# Substitutions in a minibinder against a SnoaL-like domain-containing protein

The binder covers a surface of its target, a SnoaL-like domain-containing protein, made mostly of beta strands and their adjoining loops. Hydrophobic side chains lie among glutamines and charged residues, and the first and third helices of the 89-residue binder rest across them.

Target sequence: MDAARVVLGVMDAWKAGIDAGDPAQVAAAFTEDAVFQGLRPYGVGRHAVADYYGSQPAGMTVTYHLLESRLLADDVALGYLTATFSYPDRPPVDLAIGVTLVRLGGEWQVAQYQASAGQPASAGRSRLGHHGHDRR

Starting binder: HRRLTPEEFRAYREELEQIADYLAELVDRILTDPEARERFRREIAEVRRELEAIPDDDEAAVDALFKRENEIFARIIEEARAQRRRRAQ

Folding the sequences together gives this model.
């Protein structure tokens, strides 16, 4: 089992839900009791994930790059990635994201998602917006 | 590496402290092995000490602490699942 393949498979499902504007589809990539935390107080459970993505601007999409992955056990994986969120009418936002994935009933899901304001990326990524990281 | 503004650093410190609080609660709630609990408590305490010691404009140091907290969370989960497997035998 390749750690990168596991993490990419789950994060592609996360991306598909975001790009479709479907908060329930995004939440389905997470465990029932997942901890979801951005730069604000955390939420717990799929409902917190769905509420967060349901509050996002219409037309939001995401691209991401996996930076690190590890299998800690047959049923636990770790991923680090950068993500750029794009919007129809505002500047993009860059985040660094850590995830812990667990396998339940043969399915890999996100048990923990933790974002921070991303560092500037060499490949054209930029840090913008309210969080005050970087120029733009 | 760029420098953080004072406002950015304060927000990140607050977030890292909230995560540390959650991790400590999680250790107490889902782990049963006292040795494992103490080990993770020490790691969390180390993160808190490092947070107090880092320069308040150092983005790379802040990012390293976020990554370290994510790793601690993953290992707590792995330990909890391993404990359940041992008890099921």
């Amino acid at each position: 089992m390749d750690a990168a393949r596991v993490v990419l498979g789950v994060m592609d499902a996360w991306k598909a839900g975001i790009d479709a504007g479907d908060p329930a589809q995004v939440a389905a990539a997470f465990t029932e009791d997942a901890v979801f935390q951005g730069l604000r107080p955390y939420g717990v459970g799929r409902h917190a994930v769905a509420d967060y993505y349901g509050s996002q601007p219409a037309g939001m999409t995401v691209t991401y790059h996996l930076l690190e992955s590890r299998l800690l056990a047959d049923d636990v994986a770790l991923g680090y990635l950068t993500a750029t969120f794009s919007y129809p009418d505002r500047p993009p936002v860059d985040l660094a994201i850590g995830v812990t994935l667990v396998r339940l009933g043969g399915e890999w899901q996100v048990a923990q998602y933790q974002a921070s304001a991303g560092q500037p990326a060499s490949a054209g990524r930029s840090r913008l917006g309210h969080h005050g990281h970087d120029r733009r | 590496h760029r420098r953080l503004t004072p406002e950015e650093f304060r927000a990140y410190r607050e977030e890292l402290e909230q995560i540390a609080d959650y991790l400590a609660e999680l250790v107490d709630r889902i782990l049963t092995d006292p040795e494992a609990r103490e080990r993770f408590r020490r790691e969390i305490a180390e993160v808190r000490r490092e947070l107090e010691a880092i320069p308040d404009d150092d983005e790379a140091a802040v990012d390293a602490l976020f990554k370290r907290e994510n790793e601690i969370f993953a290992r707590i989960i792995e330990e909890a699942r391993a404990q359940r497997r041992r008890r099921a035998q």

All structures and outcomes here are computed, and none has been checked by experiment. Each design is made from and compared with the parent, meaning the best design so far.

## Design 1: E25->L

My read on E25->L is a probable loss in predicted affinity. Binder E25, in helix 1, has no consistent contact with the target, yet the leucine variant cannot be placed reliably. Leucine removes a charge and adds hydrophobic surface, but the contacts do not explain the result. E25 stays.

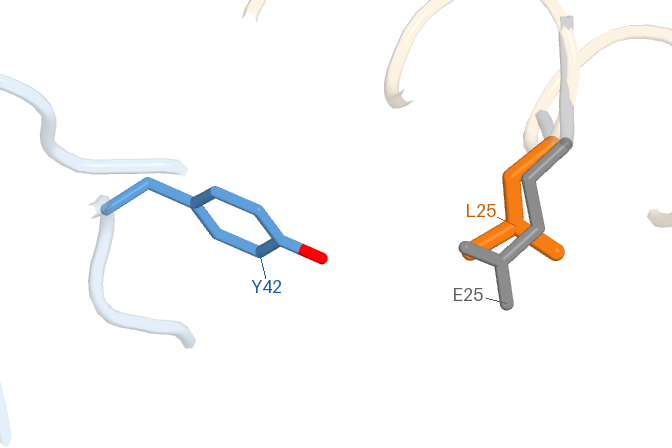
E25->L overlaid on the parent's pose near target Y42, with the old side chain gray, the new one orange and the target blue. The close-ups each come from a single predicted structure, whose polar contacts are dashed; the text goes by what most predictions agree on, which may be fewer bonds.

## Design 2: H1->G

The predicted outcome of H1->G is a less stable complex. Binder H1 begins the N-terminal loop and has no regular partner on the target. With glycine, the binding arrangement becomes uncertain. Added backbone flexibility is a possible cause, though no lost contact accounts for it. H1 stays.

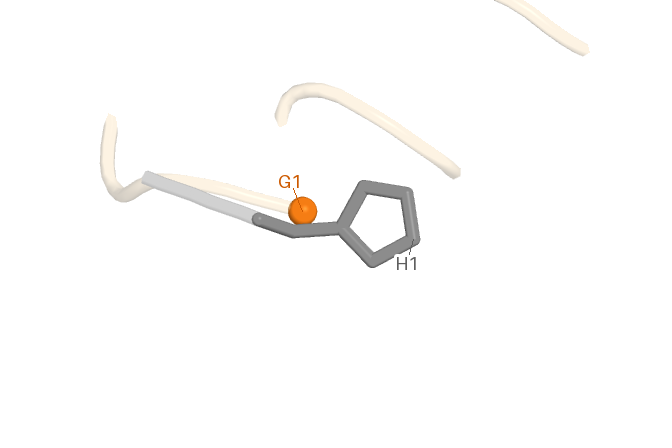
H1->G overlaid on the parent's pose, with no target residue near enough to draw.

## Design 3: L4->T

Binding under L4->T is predicted to be impaired. Binder L4, in the same loop, makes no lasting target contact, and the smaller, more polar threonine leaves the complex poorly defined. Again the contacts offer no explanation, and the starting design remains the parent.

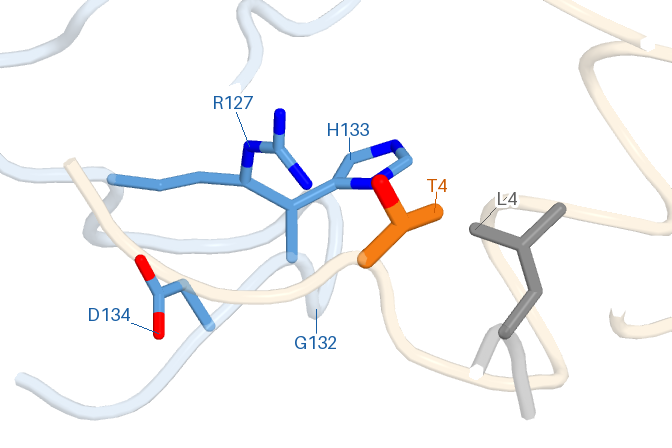
L4->T overlaid on the parent's pose beside target R127, G132, H133 and D134.

## Design 4: N70->D + E78->T

The N70->D + E78->T variant is expected to lose affinity. In helix 3, binder N70 rests against target G98, and binder E78 against target V76. The variant has no dependable placement. Aspartate may bring an unpaired charge against the sheet, and beta-branched threonine tends to suit helices poorly, but their effects cannot be separated. Neither is kept.

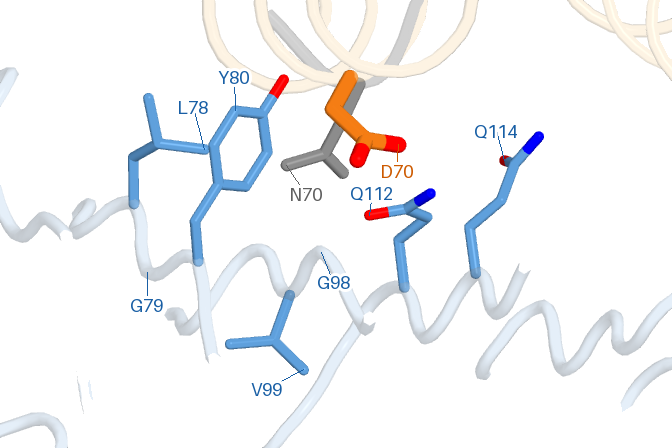
N70->D overlaid on the parent's pose among target L78, Y80, G98, Q112 and Q114.

## Design 5: F73->Y

Swap in F73->Y and the modelled binding ends up weaker. Binder F73, in helix 3, fits against target V35, A111 and Q112. Tyrosine adds only a hydroxyl, yet the binder no longer docks convincingly. The site may lack room or a hydrogen-bond partner for that group. F73 stays.

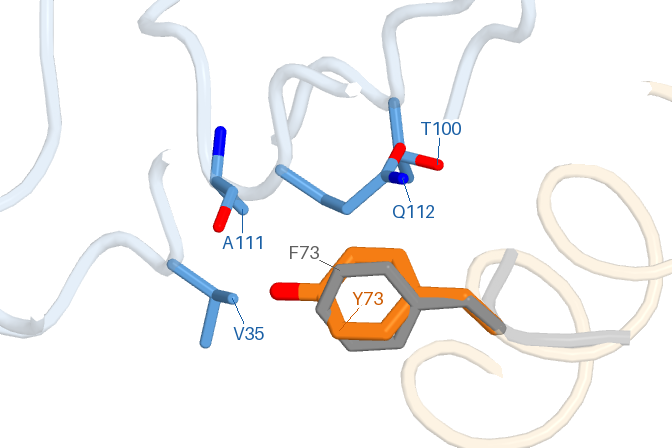
F73->Y overlaid on the parent's pose with target V35, T100, A111 and Q112.

## Design 6: E78->A

I read E78->A as a probable gain in predicted affinity. Alanine keeps this helix 3 position in contact with target V76. The binder shifts, separating its R2 from the like-charged target R127, while binder Y12 loses its packing and backbone hydrogen bond with target A117.

A small, helix-favoring methyl group plausibly suits a valine neighbor better than a carboxylate does, and relief of the repulsion may also help. The A78 design becomes the parent.

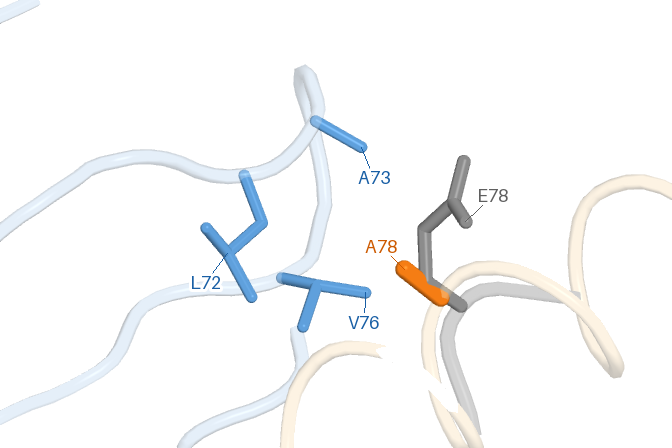
E78->A beside target L72, A73 and V76.

## Design 7: Q18->M

The computed outcome of Q18->M is a strongly destabilized complex. Binder Q18, in helix 1, only grazes target Q37 and P41, but with methionine no reliable binding arrangement emerges. This edge may prefer a polar side chain, although such light contacts do not explain so large a loss. Q18 stays.

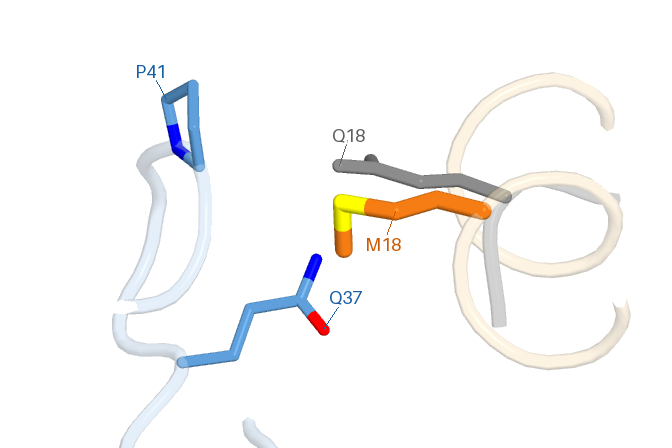
Q18->M overlaid on the parent's pose near target Q37 and P41.

## Design 8: E71->D

Predicted binding under E71->D is severely impaired. From helix 3, binder E71 forms a salt bridge with target R70 and leans on target L78. The aspartate variant cannot be positioned with confidence. It keeps the charge but is a methylene shorter, which suggests that reach matters for the ion pair, the packing or both. E71 stays.

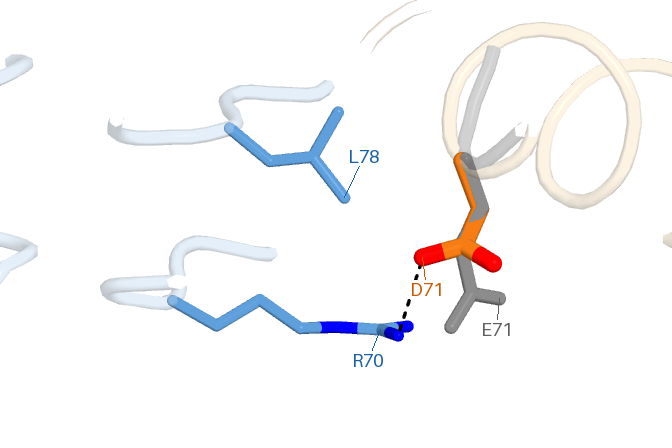
E71->D with target R70 and L78.

## Design 9: Y22->R + N70->Q

The Y22->R + N70->Q variant is expected to gain a great deal of affinity. In helix 1, binder Y22 contacts target V35 and Y42, while arginine keeps only Y42. In helix 3, binder Q70 retains the contact with target G98, reaches target Q114 and hydrogen bonds to target Q112. The binder shifts, and its F66 leaves target I97.

Glutamine's extra length plausibly brings a neutral amide within reach of the target's glutamines, but neither substitution is tested alone. Both join A78 in the new parent.

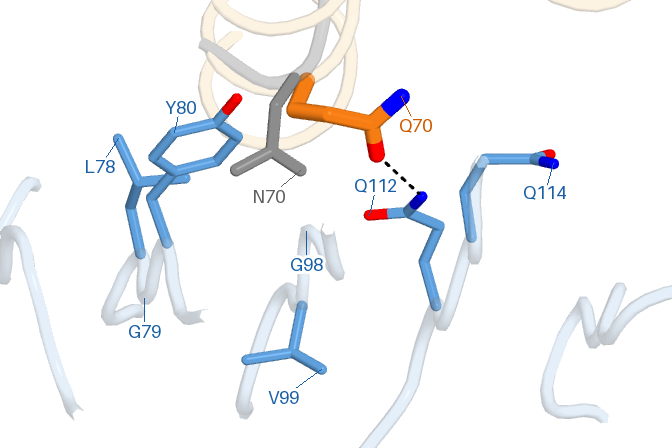
N70->Q among target L78, Y80, G98, Q112 and Q114.

## Design 10: I19->Y + R22->N

Swap in I19->Y + R22->N and predicted binding ends up far weaker. Both positions lie in helix 1. Binder Y19 keeps isoleucine's contact with target Q114 and adds a hydrogen bond to target Q112. Binder N22 stays against target Y42 and hydrogen bonds to target Q37.

The binder also moves. Its F66 regains target I97, its Q70 trades packing against target Q114 for packing and a backbone hydrogen bond with target V99, and its E71 loses target L78. The rearrangement may cost more than the new hydrogen bonds return. Neither substitution is kept.

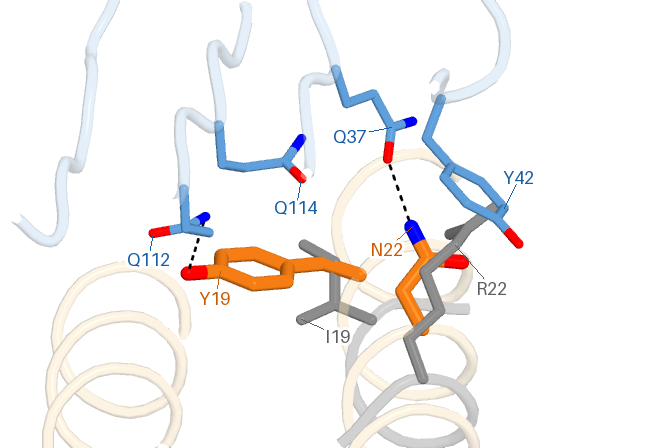
I19->Y + R22->N with target Q37, Y42, Q112 and Q114.

## Design 11: H1->S

My read on H1->S is probably no real difference in predicted affinity. In this parent, binder H1 touches target Q119, whereas serine has no persistent partner. That terminal contact therefore seems dispensable. The parent keeps H1.

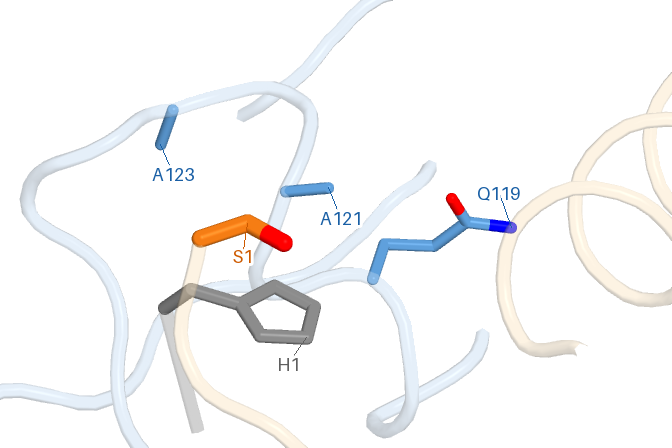
H1->S near target Q119, A121 and A123.

## Design 12: I77->R

In the prediction, I77->R greatly destabilizes the complex. Binder I77, in helix 3, sits against target T100, and the arginine variant finds no trustworthy placement. A long, charged side chain probably fits poorly where compact, nonpolar isoleucine meets the sheet. I77 stays.

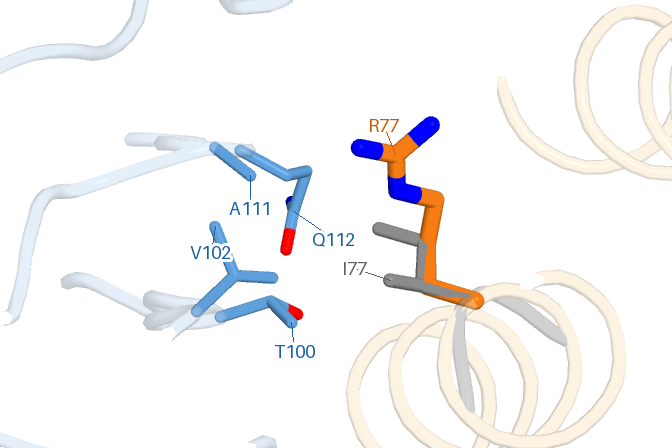
I77->R overlaid on the parent's pose with target T100, V102, A111 and Q112.

## Design 13: I19->T

Binding under I19->T is predicted to improve. In helix 1, binder I19 simply rests against target Q114, while threonine hydrogen bonds to it. Binder Q70 also gains a hydrogen bond to that glutamine. Threonine keeps the beta-branched shape and offers a hydroxyl, which likely satisfies the target's amide better. T19 joins R22, Q70 and A78 in the parent.

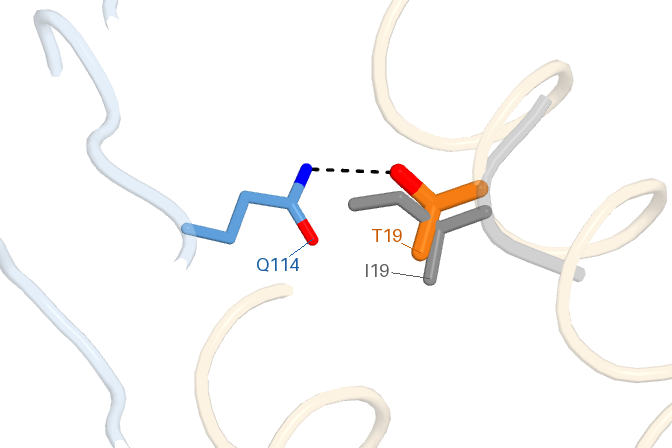
I19->T beside target Q114.

## Design 14: F66->S

The F66->S variant is expected to lose much of its affinity. Binder F66, in helix 3, spreads across target Y80, A96, Q114, A115 and S116, whereas serine merely brushes S116. The binder shifts, breaking the hydrogen bonds from its T19 to target Q114 and from its Q70 to target Q112.

Binder F73 gains contact with target T100, and binder E71 moves away from the like-charged target E68, but these do not compensate. The ring appears both to cover the sheet and to hold the polar contacts in register. F66 stays.

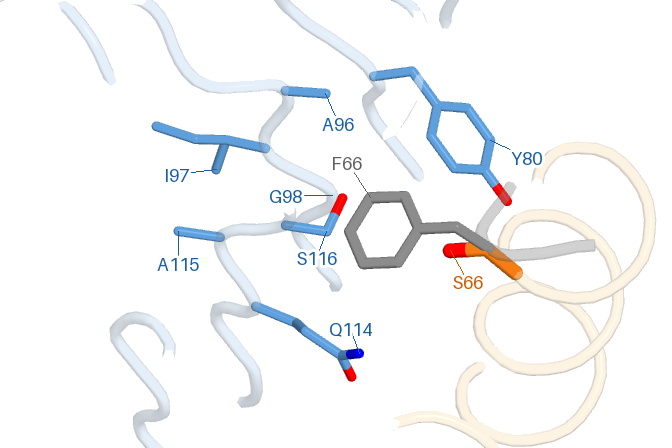
F66->S with target Y80, A96, Q114, A115 and S116.

## Design 15: R22->W

Swap in R22->W and computed binding ends up much weaker. Tryptophan, like arginine, meets target Y42 from helix 1. Packing even appears between binder L4 and target G118, and between binder T19 and target Q114, so the contacts do not explain the loss. Arginine's flexibility or charge may suit this loop better than a rigid ring. R22 stays.

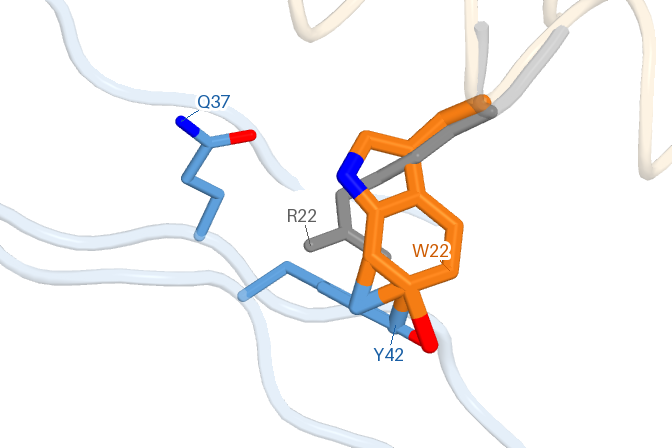
R22->W beside target Q37 and Y42.

## Design 16: H1->G + T19->S

I read H1->G + T19->S as a probable large loss in predicted affinity. Binder H1 now touches target A123, a contact glycine gives up. Binder S19 keeps the hydrogen bond to target Q114 but lacks threonine's methyl, which may help orient the hydroxyl. H1->G is also unfavorable alone in the starting design, so the loss cannot be pinned on serine. Neither is kept.

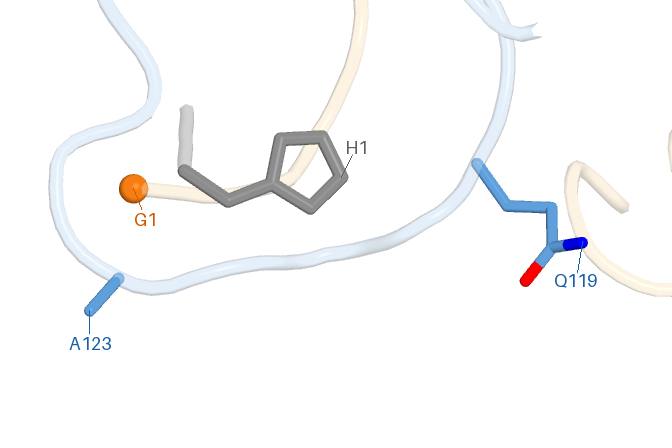
H1->G near target Q119 and A123.

## Design 17: D63->V + K67->L

The predicted outcome of D63->V + K67->L is a far less stable complex. In helix 3, binder D63 skims target Y80, G118, Q119 and P120, while valine settles against P120. Binder L67 keeps lysine's contact with target Y80 but loses the salt bridge to target E68.

Binder E71 is no longer close to that like-charged glutamate, yet the design still fares worse. The missing salt bridge is a plausible cause, although the paired substitutions leave this unresolved. Neither is kept.

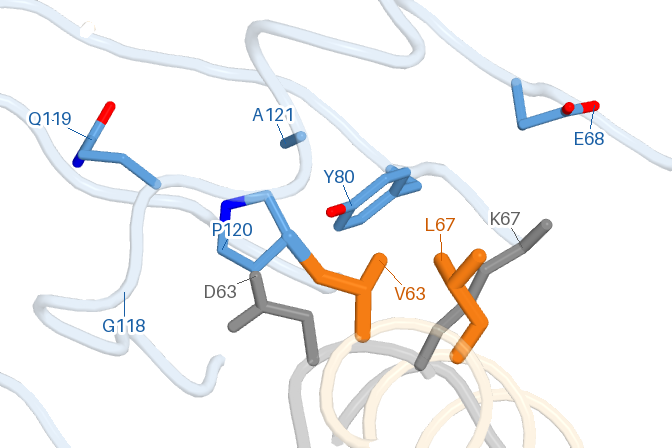
D63->V + K67->L with target E68, Y80, G118, Q119 and P120.

## The design with I19->T + Y22->R + N70->Q + E78->A

The best overall is design 13, which ranks far above the start and has a confidently predicted interface.

Final binder: HRRLTPEEFRAYREELEQTADRLAELVDRILTDPEARERFRREIAEVRRELEAIPDDDEAAVDALFKREQEIFARIIAEARAQRRRRAQ

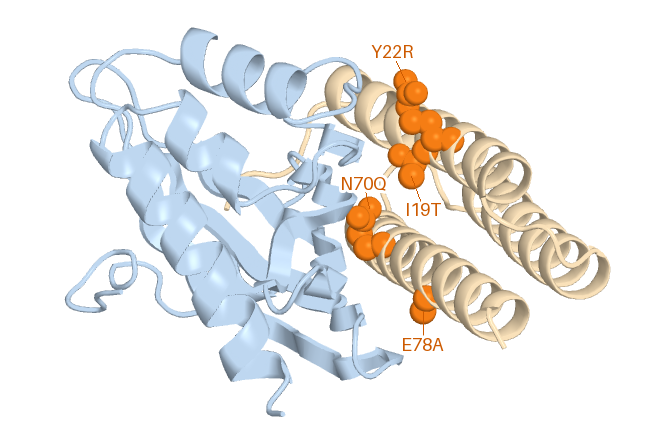
The whole complex, with the target pale blue, the binder pale orange and side chains that differ from the start as orange spheres.

## What this target wants from a binder

The predictions favor a helix laid across the target's sheet, with nonpolar side chains facing it. Binder F66 covers the patch around target Y80 and A96, binder F73 meets target Q112, and binder A74 and I77 rest on target T100. Beside target V76, alanine at binder position 78 is favored over glutamate.

Target Q112 and Q114 appear to want neutral hydrogen-bond partners of suitable length, supplied here by binder Q70 and T19. At target Y42, binder R22 is favored over tryptophan. Salt bridges flank these contacts, joining binder K67 to target E68, binder E71 to target R70, and binder R81 and R85 to target D75, though those two arginines are never varied.

On the binder, the predictions disfavor serine at 66, a shorter acid at 71, an added hydroxyl at 73 and arginine at 77. They also disfavor hydrophobic replacements for Q18 and E25, glycine at 1 and threonine at 4, despite the scant contact at those positions. Extra contacts alone do not ensure better predicted binding: the favored design adds polar partners while keeping its main sheet packing and salt bridges.